Designing an antibody against a bacterial thioredoxin-like protein

How can an antibody grip a surface that mixes oily and charged groups? This site, on a bacterial thioredoxin-like fold domain-containing protein, places aromatic rings beside acids, bases and exposed loop backbone. Covering the rings is generally favorable, but each polar group buried with them needs a partner to replace its water.

Target sequence: MEPHEKATQDCLAIEDDGAALACLKKVIEQYSDSDSCRPKLVLLVQEGCMPCKEEAALHKDDIARGIVQKISVNSSEGFAIAKKNDIFRIPSLLLLDCHDNLIMPV

Starting antibody Fv: VH: QVQLVESGGGLVQPGGSLRLSCAASGLTLSDYFMNWVRQAPGKGLEWVSVIGSRGNTAYADSVKGRFTISRHNSKNTLYLEMNSLRPEDTAVYYCARLHENSPFALDVWGQGTTVTVSS VL: DIQLTQSPSSLSASVGDRVTITCQASQDISRYLNWYQQKPGKAPKLLIYDASKLQTGVPSRFSASGSGTDFTFTISSLQPEDIATYYCQHLNLDGGLTATFGGGTKVEIK

Computed backbone of the complex, before any changes:
């Protein structure tokens, strides 16, 4: 088991959703400089979506630091993520593996 | 070579039920978002429902709770189960594939099957 | 929900005429608008995707442009086989996945 996979699993065992998310953000920062396959947090949004602007504001600092990646479902990358994982509603905060497979919605 | 063929349309009384089928050839349905779109007589196109490659579904508000989209992978067939039918459900029903490489366009359509809901 | 308003609802033109159809979105949808042709008694056919990109096999007399809220579809020289209703379409995920179609524009030959 890769070190980031174990760290991710430990975070997901946390019962409190806020604490689990904080844990996941720390894992993402810890492995951000690694050349290895690492998890990512993606906020899927769409142009003109007011709830998306509200959700992005909640994650403003983490987006600025690159801990949360804001990606439009209208972009090639965002569309591929949405199609691969059957994401039908935005905004959606997603925990993905390095191959863009959904680990879980957050 | 890619083809979608709808069937199962017919005349049904209000409150009745009907199941539409969409048989695919030249593509594997489970690789795509598959959609139902309908067109009332003399009217425009109205999206009805979608099923994704992992089986997640979404519905137009006008049909939510009454219609169920599903897929049988080994038969390569998409279904629309319609219950509690109303006269306003009268339409030609098309199945359509979401474009594999361009976001949000419907690039392959069937020829449609007609549903008439009338007393 | 996003609304798409097409104009005109119908038009009549001569063979060889330039035909222009507009589609207006109720909010900014960037370039993510598609155009379909539906000939009488037939299923819709995708002509143009992402505002301006021609689908494979579509004649070059068809074109489109636009971004944001205002989109234009053009037939540079109308042919008899272009008798059809034309629809614009956008797919929205705000509040759940839905596809929205414009009301259509019926094109006839004088």
């Amino acid at each position: 088991m890769e070190p980031h996979e174990k760290a991710t699993q430990d975070c997901l065992a946390i019962e409190d959703d806020g604490a689990a998310l904080a844990c996941l953000k720390k894992v993402i920062e810890q492995y951000s400089d690694s050349d290895s396959c690492r998890p990512k947090l993606v906020l899927l949004v769409q142009e003109g979506c007011m709830p998306c602007k509200e959700e992005a504001a909640l994650h403003k600092d983490d987006i600025a630091r690159g801990i949360v990646q804001k990606i439009s479902v209208n972009s090639s990358e965002g569309f591929a993520i949405a199609k691969k994982n059957d994401i039908f509603r935005i905004p959606s905060l997603l925990l993905l593996d390095c191959h863009d497979n959904l680990i879980m919605p957050v | 070579q890619v083809q979608l063929v709808e069937s199962g349309g017919g005349l049904v009384q209000p409150g009745g039920s009907l199941r539409l089928s969409c048989a695919a050839s030249g593509l594997t349905l489970s690789d795509y978002f598959m959609n139902w779109v309908r067109q009332a007589p003399g009217k425009g196109l109205e999206w009805v429902s979608v099923i994704g490659s992992r089986g997640n579904t979404a519905y137009a508000d006008s049909v939510k709770g009454r219609f169920t989209i599903s897929r049988h992978n080994s038969k390569n067939t998409l279904y629309l189960e319609m219950n509690s039918l109303r006269p306003e459900d009268t339409a030609v029903y098309y199945c359509a594939r979401l474009h594999e490489n361009s976001p949000f366009a419907l690039d392959v359509w069937g020829q449609g099957t007609t549903v008439t809901v009338s007393s | 929900d996003i609304q798409l308003t097409q104009s005109p609802s119908s038009l009549s033109a001569s063979v060889g005429d330039r035909v222009t159809i507009t589609c207006q979105a109720s909010q900014d949808i960037s370039r993510y608008l598609n155009w379909y042709q539906q000939k009488p008694g037939k299923a819709p056919k995708l002509l143009i995707y992402d505002a301006s990109k021609l689908q494979t096999g579509v004649p070059s007399r068809f074109s489109a442009s636009g971004s944001g809220t205002d989109f234009t579809f053009t037939i540079s020289s109308l042919q008899p086989e272009d008798i059809a209703t034309y629809y614009c379409q956008h797919l929205n995920l705000d509040g759940g996945l839905t596809a929205t179609f414009g009301g259509g524009t019926k094109v006839e030959i004088k």

Residues are numbered sequentially along each chain, not by an antibody convention. Every structure and binding verdict here comes from computation, not experiment. Each design is built on, and compared with, the parent sequence, meaning the best one so far.

The first design combines heavy-chain V50L and E100I. The valine rests against target F88, and the glutamate's backbone hydrogen-bonds to target K83. The pair scores far below the parent sequence. No reliable pose emerges, so contacts cannot explain the loss, and neither substitution is kept.

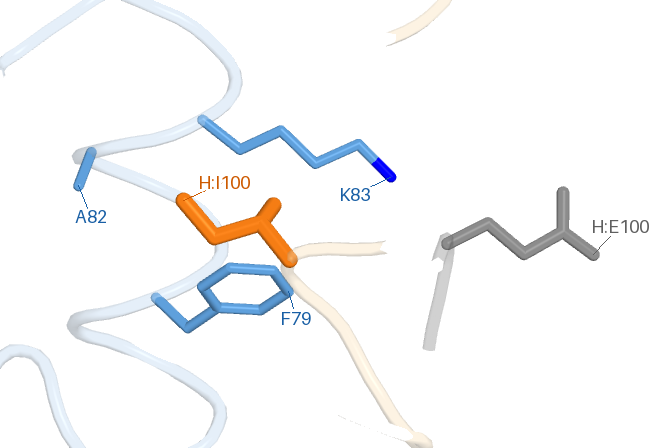
Heavy-chain E100I is overlaid on the parent pose near target F79, A82 and K83, with the old side chain gray, the new one orange and target residues blue. These views use one predicted model apiece and draw its polar contacts as dashes; the text goes by what most predictions agree on, which may be fewer bonds.

Next come heavy-chain G52R and light-chain Y32L. The glycine grazes target D86 and F88, while the tyrosine lies against target N74. Predicted affinity decreases sharply, again without a trustworthy pose. Arginine may not fit where glycine sat, though the lost tyrosine ring could also matter.

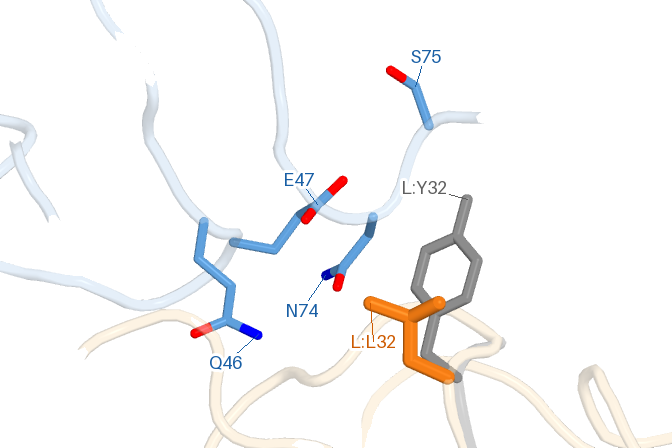
Light-chain Y32L is overlaid on the parent pose near target E47 and N74.

Heavy-chain R54T is paired with light-chain L91Q. The arginine hydrogen-bonds to target N85 and the K84 backbone, and its own backbone binds target D86; the leucine's backbone binds target Q46. This design is inferior by the score. Threonine bonds to D86 but no longer reaches K84 or N85, and glutamine hardly meets Q46. Either loss could be responsible.

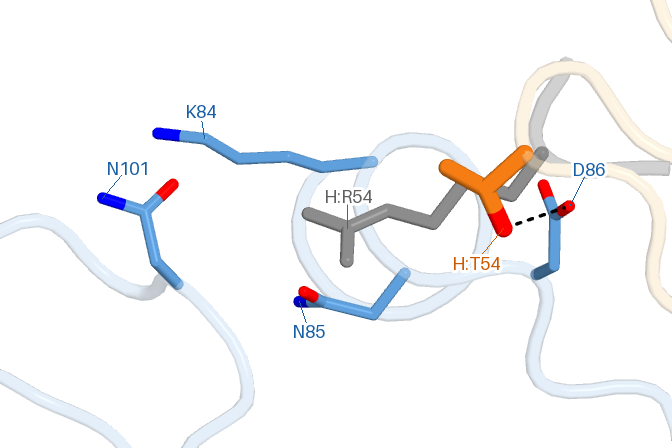
Heavy-chain R54T is shown with target K84, N85 and D86.

Another design carries heavy-chain S53I and light-chain L93F. The serine binds target D86 through both side chain and backbone. The leucine contacts target F88 and I90, with backbone bonds to Q46 and I90. The combination is predicted to improve binding and becomes the parent sequence. Both positions keep their backbone bonds, while isoleucine adds contact with target K83 and phenylalanine reaches target V73. The added nonpolar contact plausibly outweighs losing the serine's side-chain bond and the bond from heavy-chain R54 to target N85.

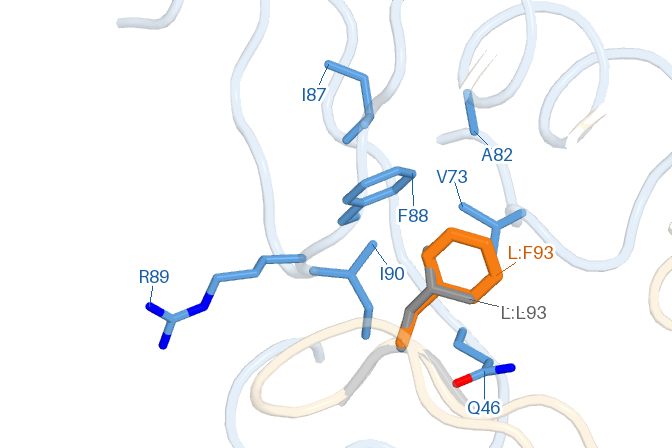
Light-chain L93F is shown with target Q46, V73, F88 and I90.

Heavy-chain F33W arrives with light-chain D94E. The phenylalanine lies against target K83, D86 and F88, and the aspartate against target C49. Predicted affinity increases, and both substitutions carry forward. Tryptophan adds contact with target A82 and hydrogen-bonds to D86 and the K83 backbone; its large ring and NH group seem suited to this mixed patch. The longer glutamate reaches target P51, and heavy-chain R54 regains its bond to target N85. The credit cannot be divided.

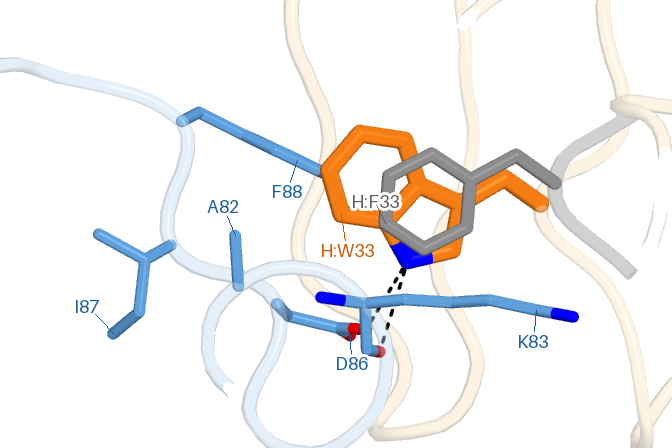
Heavy-chain F33W is shown with target A82, K83, D86 and F88.

Heavy-chain N56G and E100G each remove a side chain. The asparagine contacts target F88 and bonds to D86 through side chain and backbone, while the glutamate now only brushes target F79 and K83. The design scores above the parent sequence and replaces it. Heavy-chain G56 keeps the backbone bond to D86, and G100 makes little contact. Elsewhere in the heavy chain, the D31 backbone binds target K83, W33 reaches F79 and I53 reaches K84, although R54 loses its bond to N85 and F104 leaves V73. The loops may be settling into a better fit.

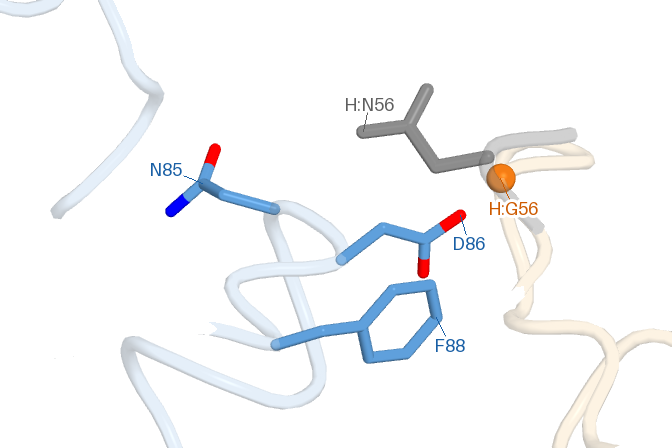
Heavy-chain N56G is shown with target N85, D86 and F88.

Heavy-chain G52E and G56D are tried together. The first glycine skims target D86 and F88, and the second offers D86 a backbone bond. The pair is predicted to be very harmful, and no dependable pose is found. Two new acids near D86 could repel it, and crowding at position 52 is also possible.

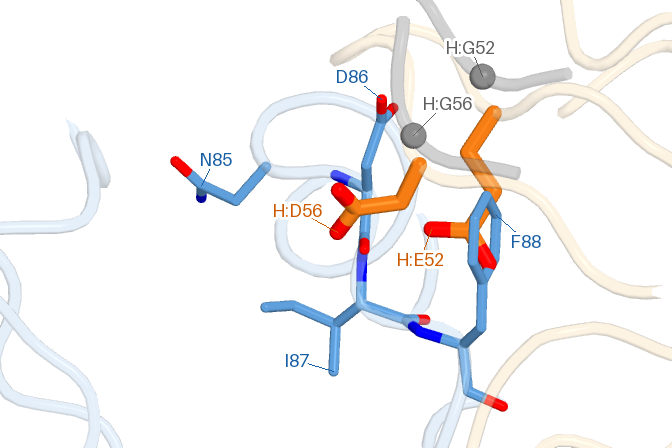
Heavy-chain G52E and G56D are overlaid on the parent pose near target D86 and F88.

Heavy-chain A58R and light-chain S30D replace small residues touching target F88 and E47, respectively. Predicted affinity is essentially unchanged, so the parent sequence stands. Both contacts persist and heavy-chain W33 gains target I87, but the arginine lies near the like-charged target R89. Small gains and costs may cancel.

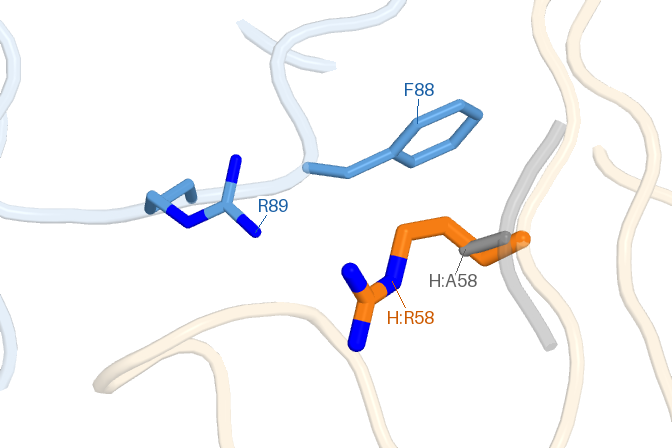
Heavy-chain A58R is shown with target F88 and R89.

In the third heavy-chain loop, P103S accompanies F104P. The proline has no consistent target contact in the parent sequence, and the phenylalanine rests on target N74 and F79. The pair is predicted to be harmless but offers no gain, and is not kept. The new proline covers the same two residues, suggesting that aromaticity is dispensable here. The heavy-chain N101 backbone gains a bond to target S76, while the light chain loses contacts with target Q46 and P51.

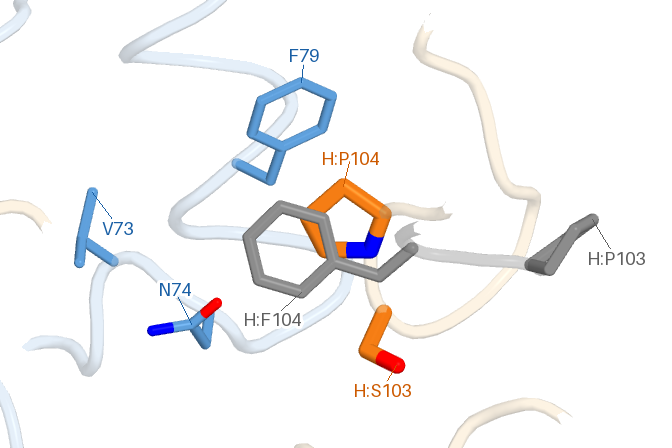
Heavy-chain P103S and F104P are shown with target V73, N74 and F79.

Heavy-chain G56R and F104Q alter the glycine whose backbone binds target D86 and the ring lying on target N74 and F79. The design scores level with the parent sequence, which stays. Arginine keeps the backbone bond and adds contacts with D86 and F88, while glutamine hydrogen-bonds to N74. Light-chain contacts with target Q46 and P51 are lost, perhaps offsetting these gains.

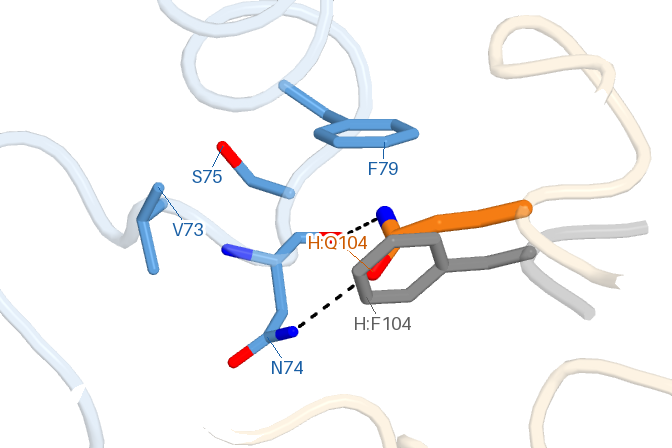
Heavy-chain F104Q is shown with target N74 and F79.

Heavy-chain G56K comes with light-chain L97M. The glycine binds target D86 through its backbone, and the leucine meets target F88 through both side chain and backbone. Predicted affinity holds steady, and neither is adopted. Methionine reproduces the leucine's contacts, and lysine keeps the backbone bond while lying against D86 and F88. That bond seems to matter more than extra side-chain contact at position 56.

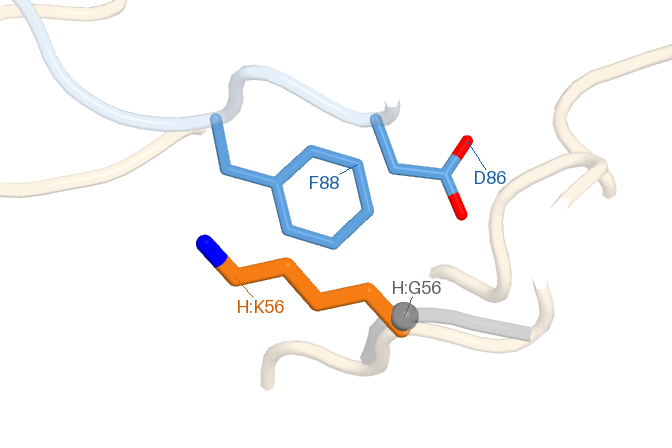
Heavy-chain G56K is shown with target D86 and F88.

Light-chain Y32F and G96P change a tyrosine against target N74 and a glycine that brushes target F88 and R89. Together they are predicted to impair binding. Phenylalanine retains N74 and proline gains contact with R89, so these contacts do not explain the decline. Proline may restrict a loop that binds largely through its backbone.

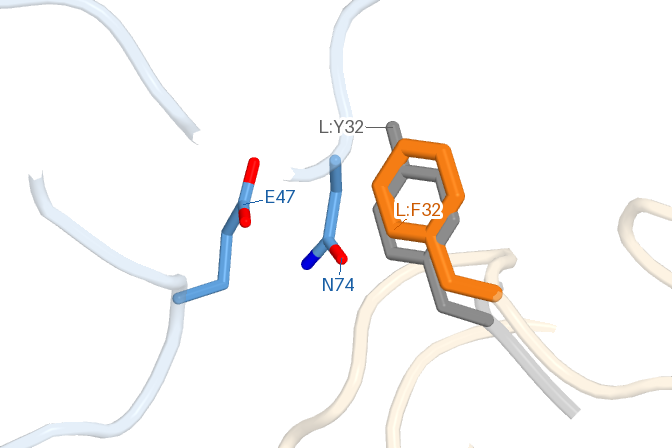
Light-chain Y32F is shown with target E47 and N74.

Light-chain Y32F returns with heavy-chain F104I. Both original rings touch target N74, and F104 also touches target F79. This design is on a par with the parent sequence by the score and is set aside. Isoleucine retains only F79, while the new phenylalanine touches N74 and target E47. Since Y32F is tolerated here, G96P is the likelier cause of the previous decline.

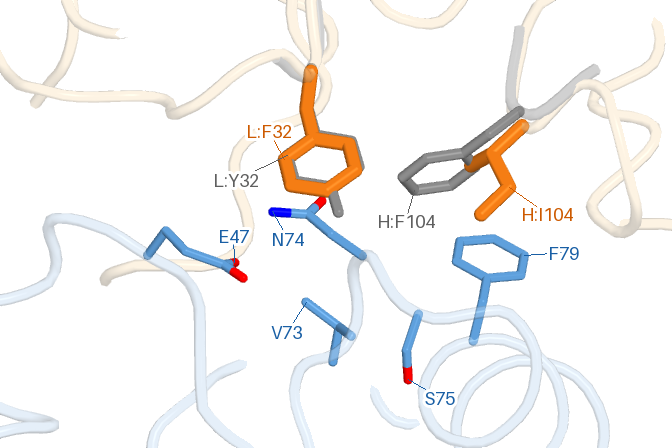
Heavy-chain F104I and light-chain Y32F are shown with target E47, N74 and F79.

Heavy-chain G52L is combined with light-chain E94R. The glycine is just within reach of target D86 and F88, and the glutamate lies on target C49 and P51. The design falls far below the parent sequence by the score. Leucine now contacts D86 and F88, while heavy-chain W33 loses both, suggesting that leucine displaces it. Arginine trades C49 and P51 for hydrogen bonds to target Q46 and the E47 backbone, which may also contribute.

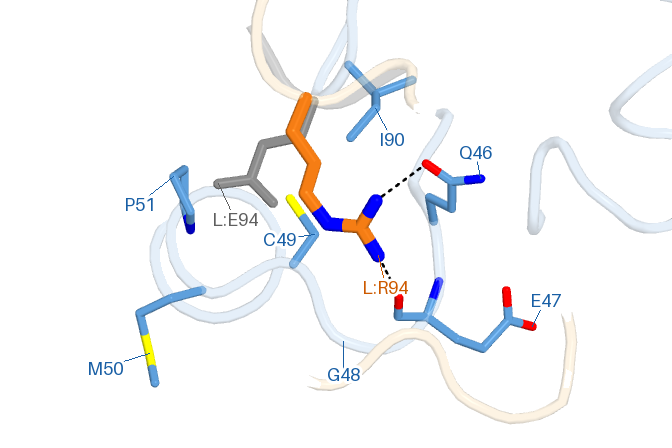
Light-chain E94R is shown with target Q46, E47, C49 and P51.

Heavy-chain V50M and A58L enlarge two residues that contact target F88. Predicted affinity decreases. Both replacements still touch F88 and gain no new partner. The contacts give no clear cause, but the space around the ring may already be filled.

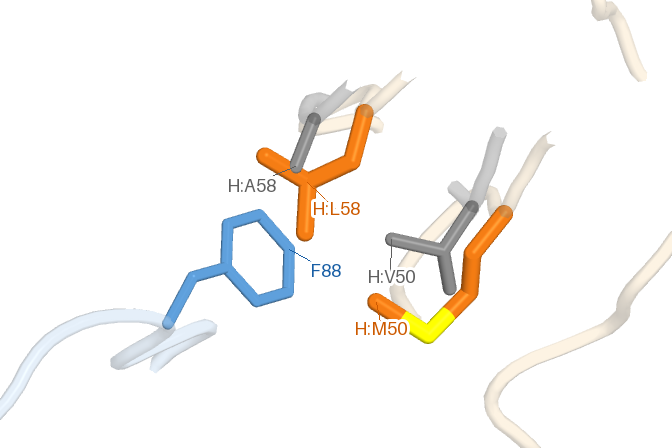
Heavy-chain V50M and A58L are shown with target F88.

Heavy-chain Y32E and light-chain H90V replace residues that lightly touch target K83 and Q46, respectively. The pair is predicted to be harmful. Glutamate forms a salt bridge with K83, but heavy-chain D31 loses its backbone bond to that lysine, and I53 leaves target K84. Valine makes no lasting contact, and light-chain F93 no longer rests against Q46. The salt bridge apparently cannot repay these losses.

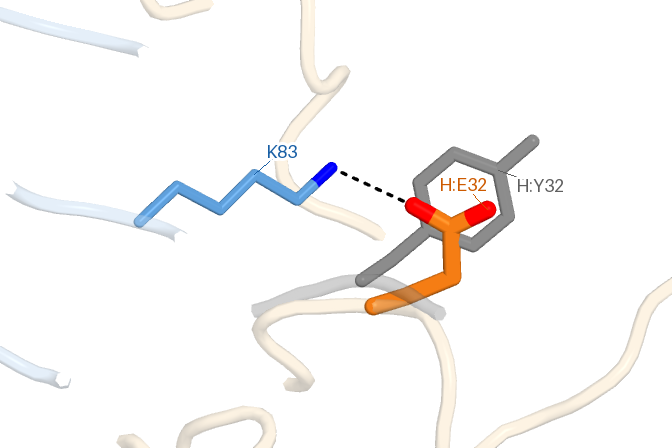
Heavy-chain Y32E is shown with target K83.

Heavy-chain V50F and G52K replace the valine against target F88 and the glycine bordering target D86 and F88. The design is far inferior by the score and yields no credible pose. Crowding is a reasonable guess, since every design enlarging either position does worse, though none changes one alone.

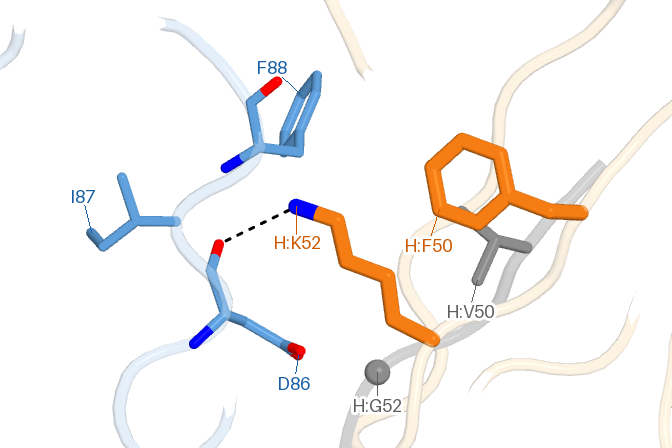
Heavy-chain V50F and G52K are overlaid on the parent pose near target D86 and F88.

The best design overall carries heavy-chain F33W, S53I, N56G and E100G with light-chain L93F and D94E. It scores far above the starting antibody, and its interface is predicted with confidence.

Final sequence: VH: QVQLVESGGGLVQPGGSLRLSCAASGLTLSDYWMNWVRQAPGKGLEWVSVIGIRGGTAYADSVKGRFTISRHNSKNTLYLEMNSLRPEDTAVYYCARLHGNSPFALDVWGQGTTVTVSS VL: DIQLTQSPSSLSASVGDRVTITCQASQDISRYLNWYQQKPGKAPKLLIYDASKLQTGVPSRFSASGSGTDFTFTISSLQPEDIATYYCQHLNFEGGLTATFGGGTKVEIK

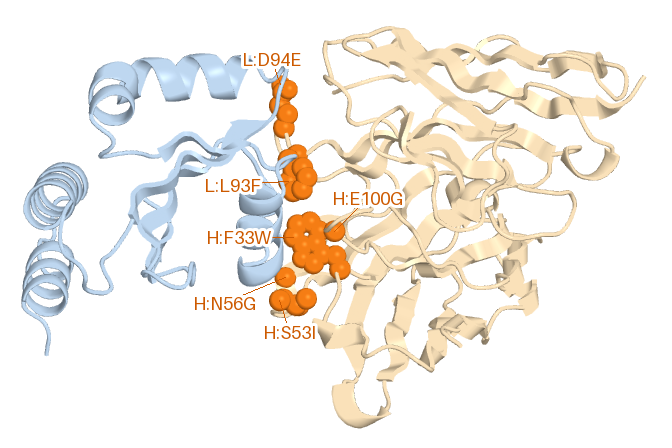
The final complex shows the target in pale blue, the binder in pale orange and the side chains changed from the start as orange spheres.

The predictions favor a binder that surrounds target F79 and F88 with nonpolar groups while hydrogen-bonding to the nearby loops. Large aromatics suit heavy-chain 33, where tryptophan also bonds to target K83 and D86, and light-chain 93, where phenylalanine spans target V73, F79, F88 and I90. Isoleucine suits heavy-chain 53, a long arginine suits heavy-chain 54, and glutamate at light-chain 94 reaches target C49 and P51. Because substitutions came in pairs, these individual preferences are inferences.

Backbone bonds carry much of the modelled interface: heavy-chain 53 to 56 hold target D86, and the third light-chain loop binds target Q46, F88 and I90. Glycine serves at heavy-chain 56 and 100, although 56 also accepts lysine or arginine. Heavy-chain 104 tolerates varied side chains that maintain contact with target F79.

Above all, the predictions favor keeping glycine at heavy-chain 52 and valine at heavy-chain 50. They argue against added bulk around target F88, new acids beside target D86, proline at light-chain 96, and a salt bridge gained at the expense of existing contacts.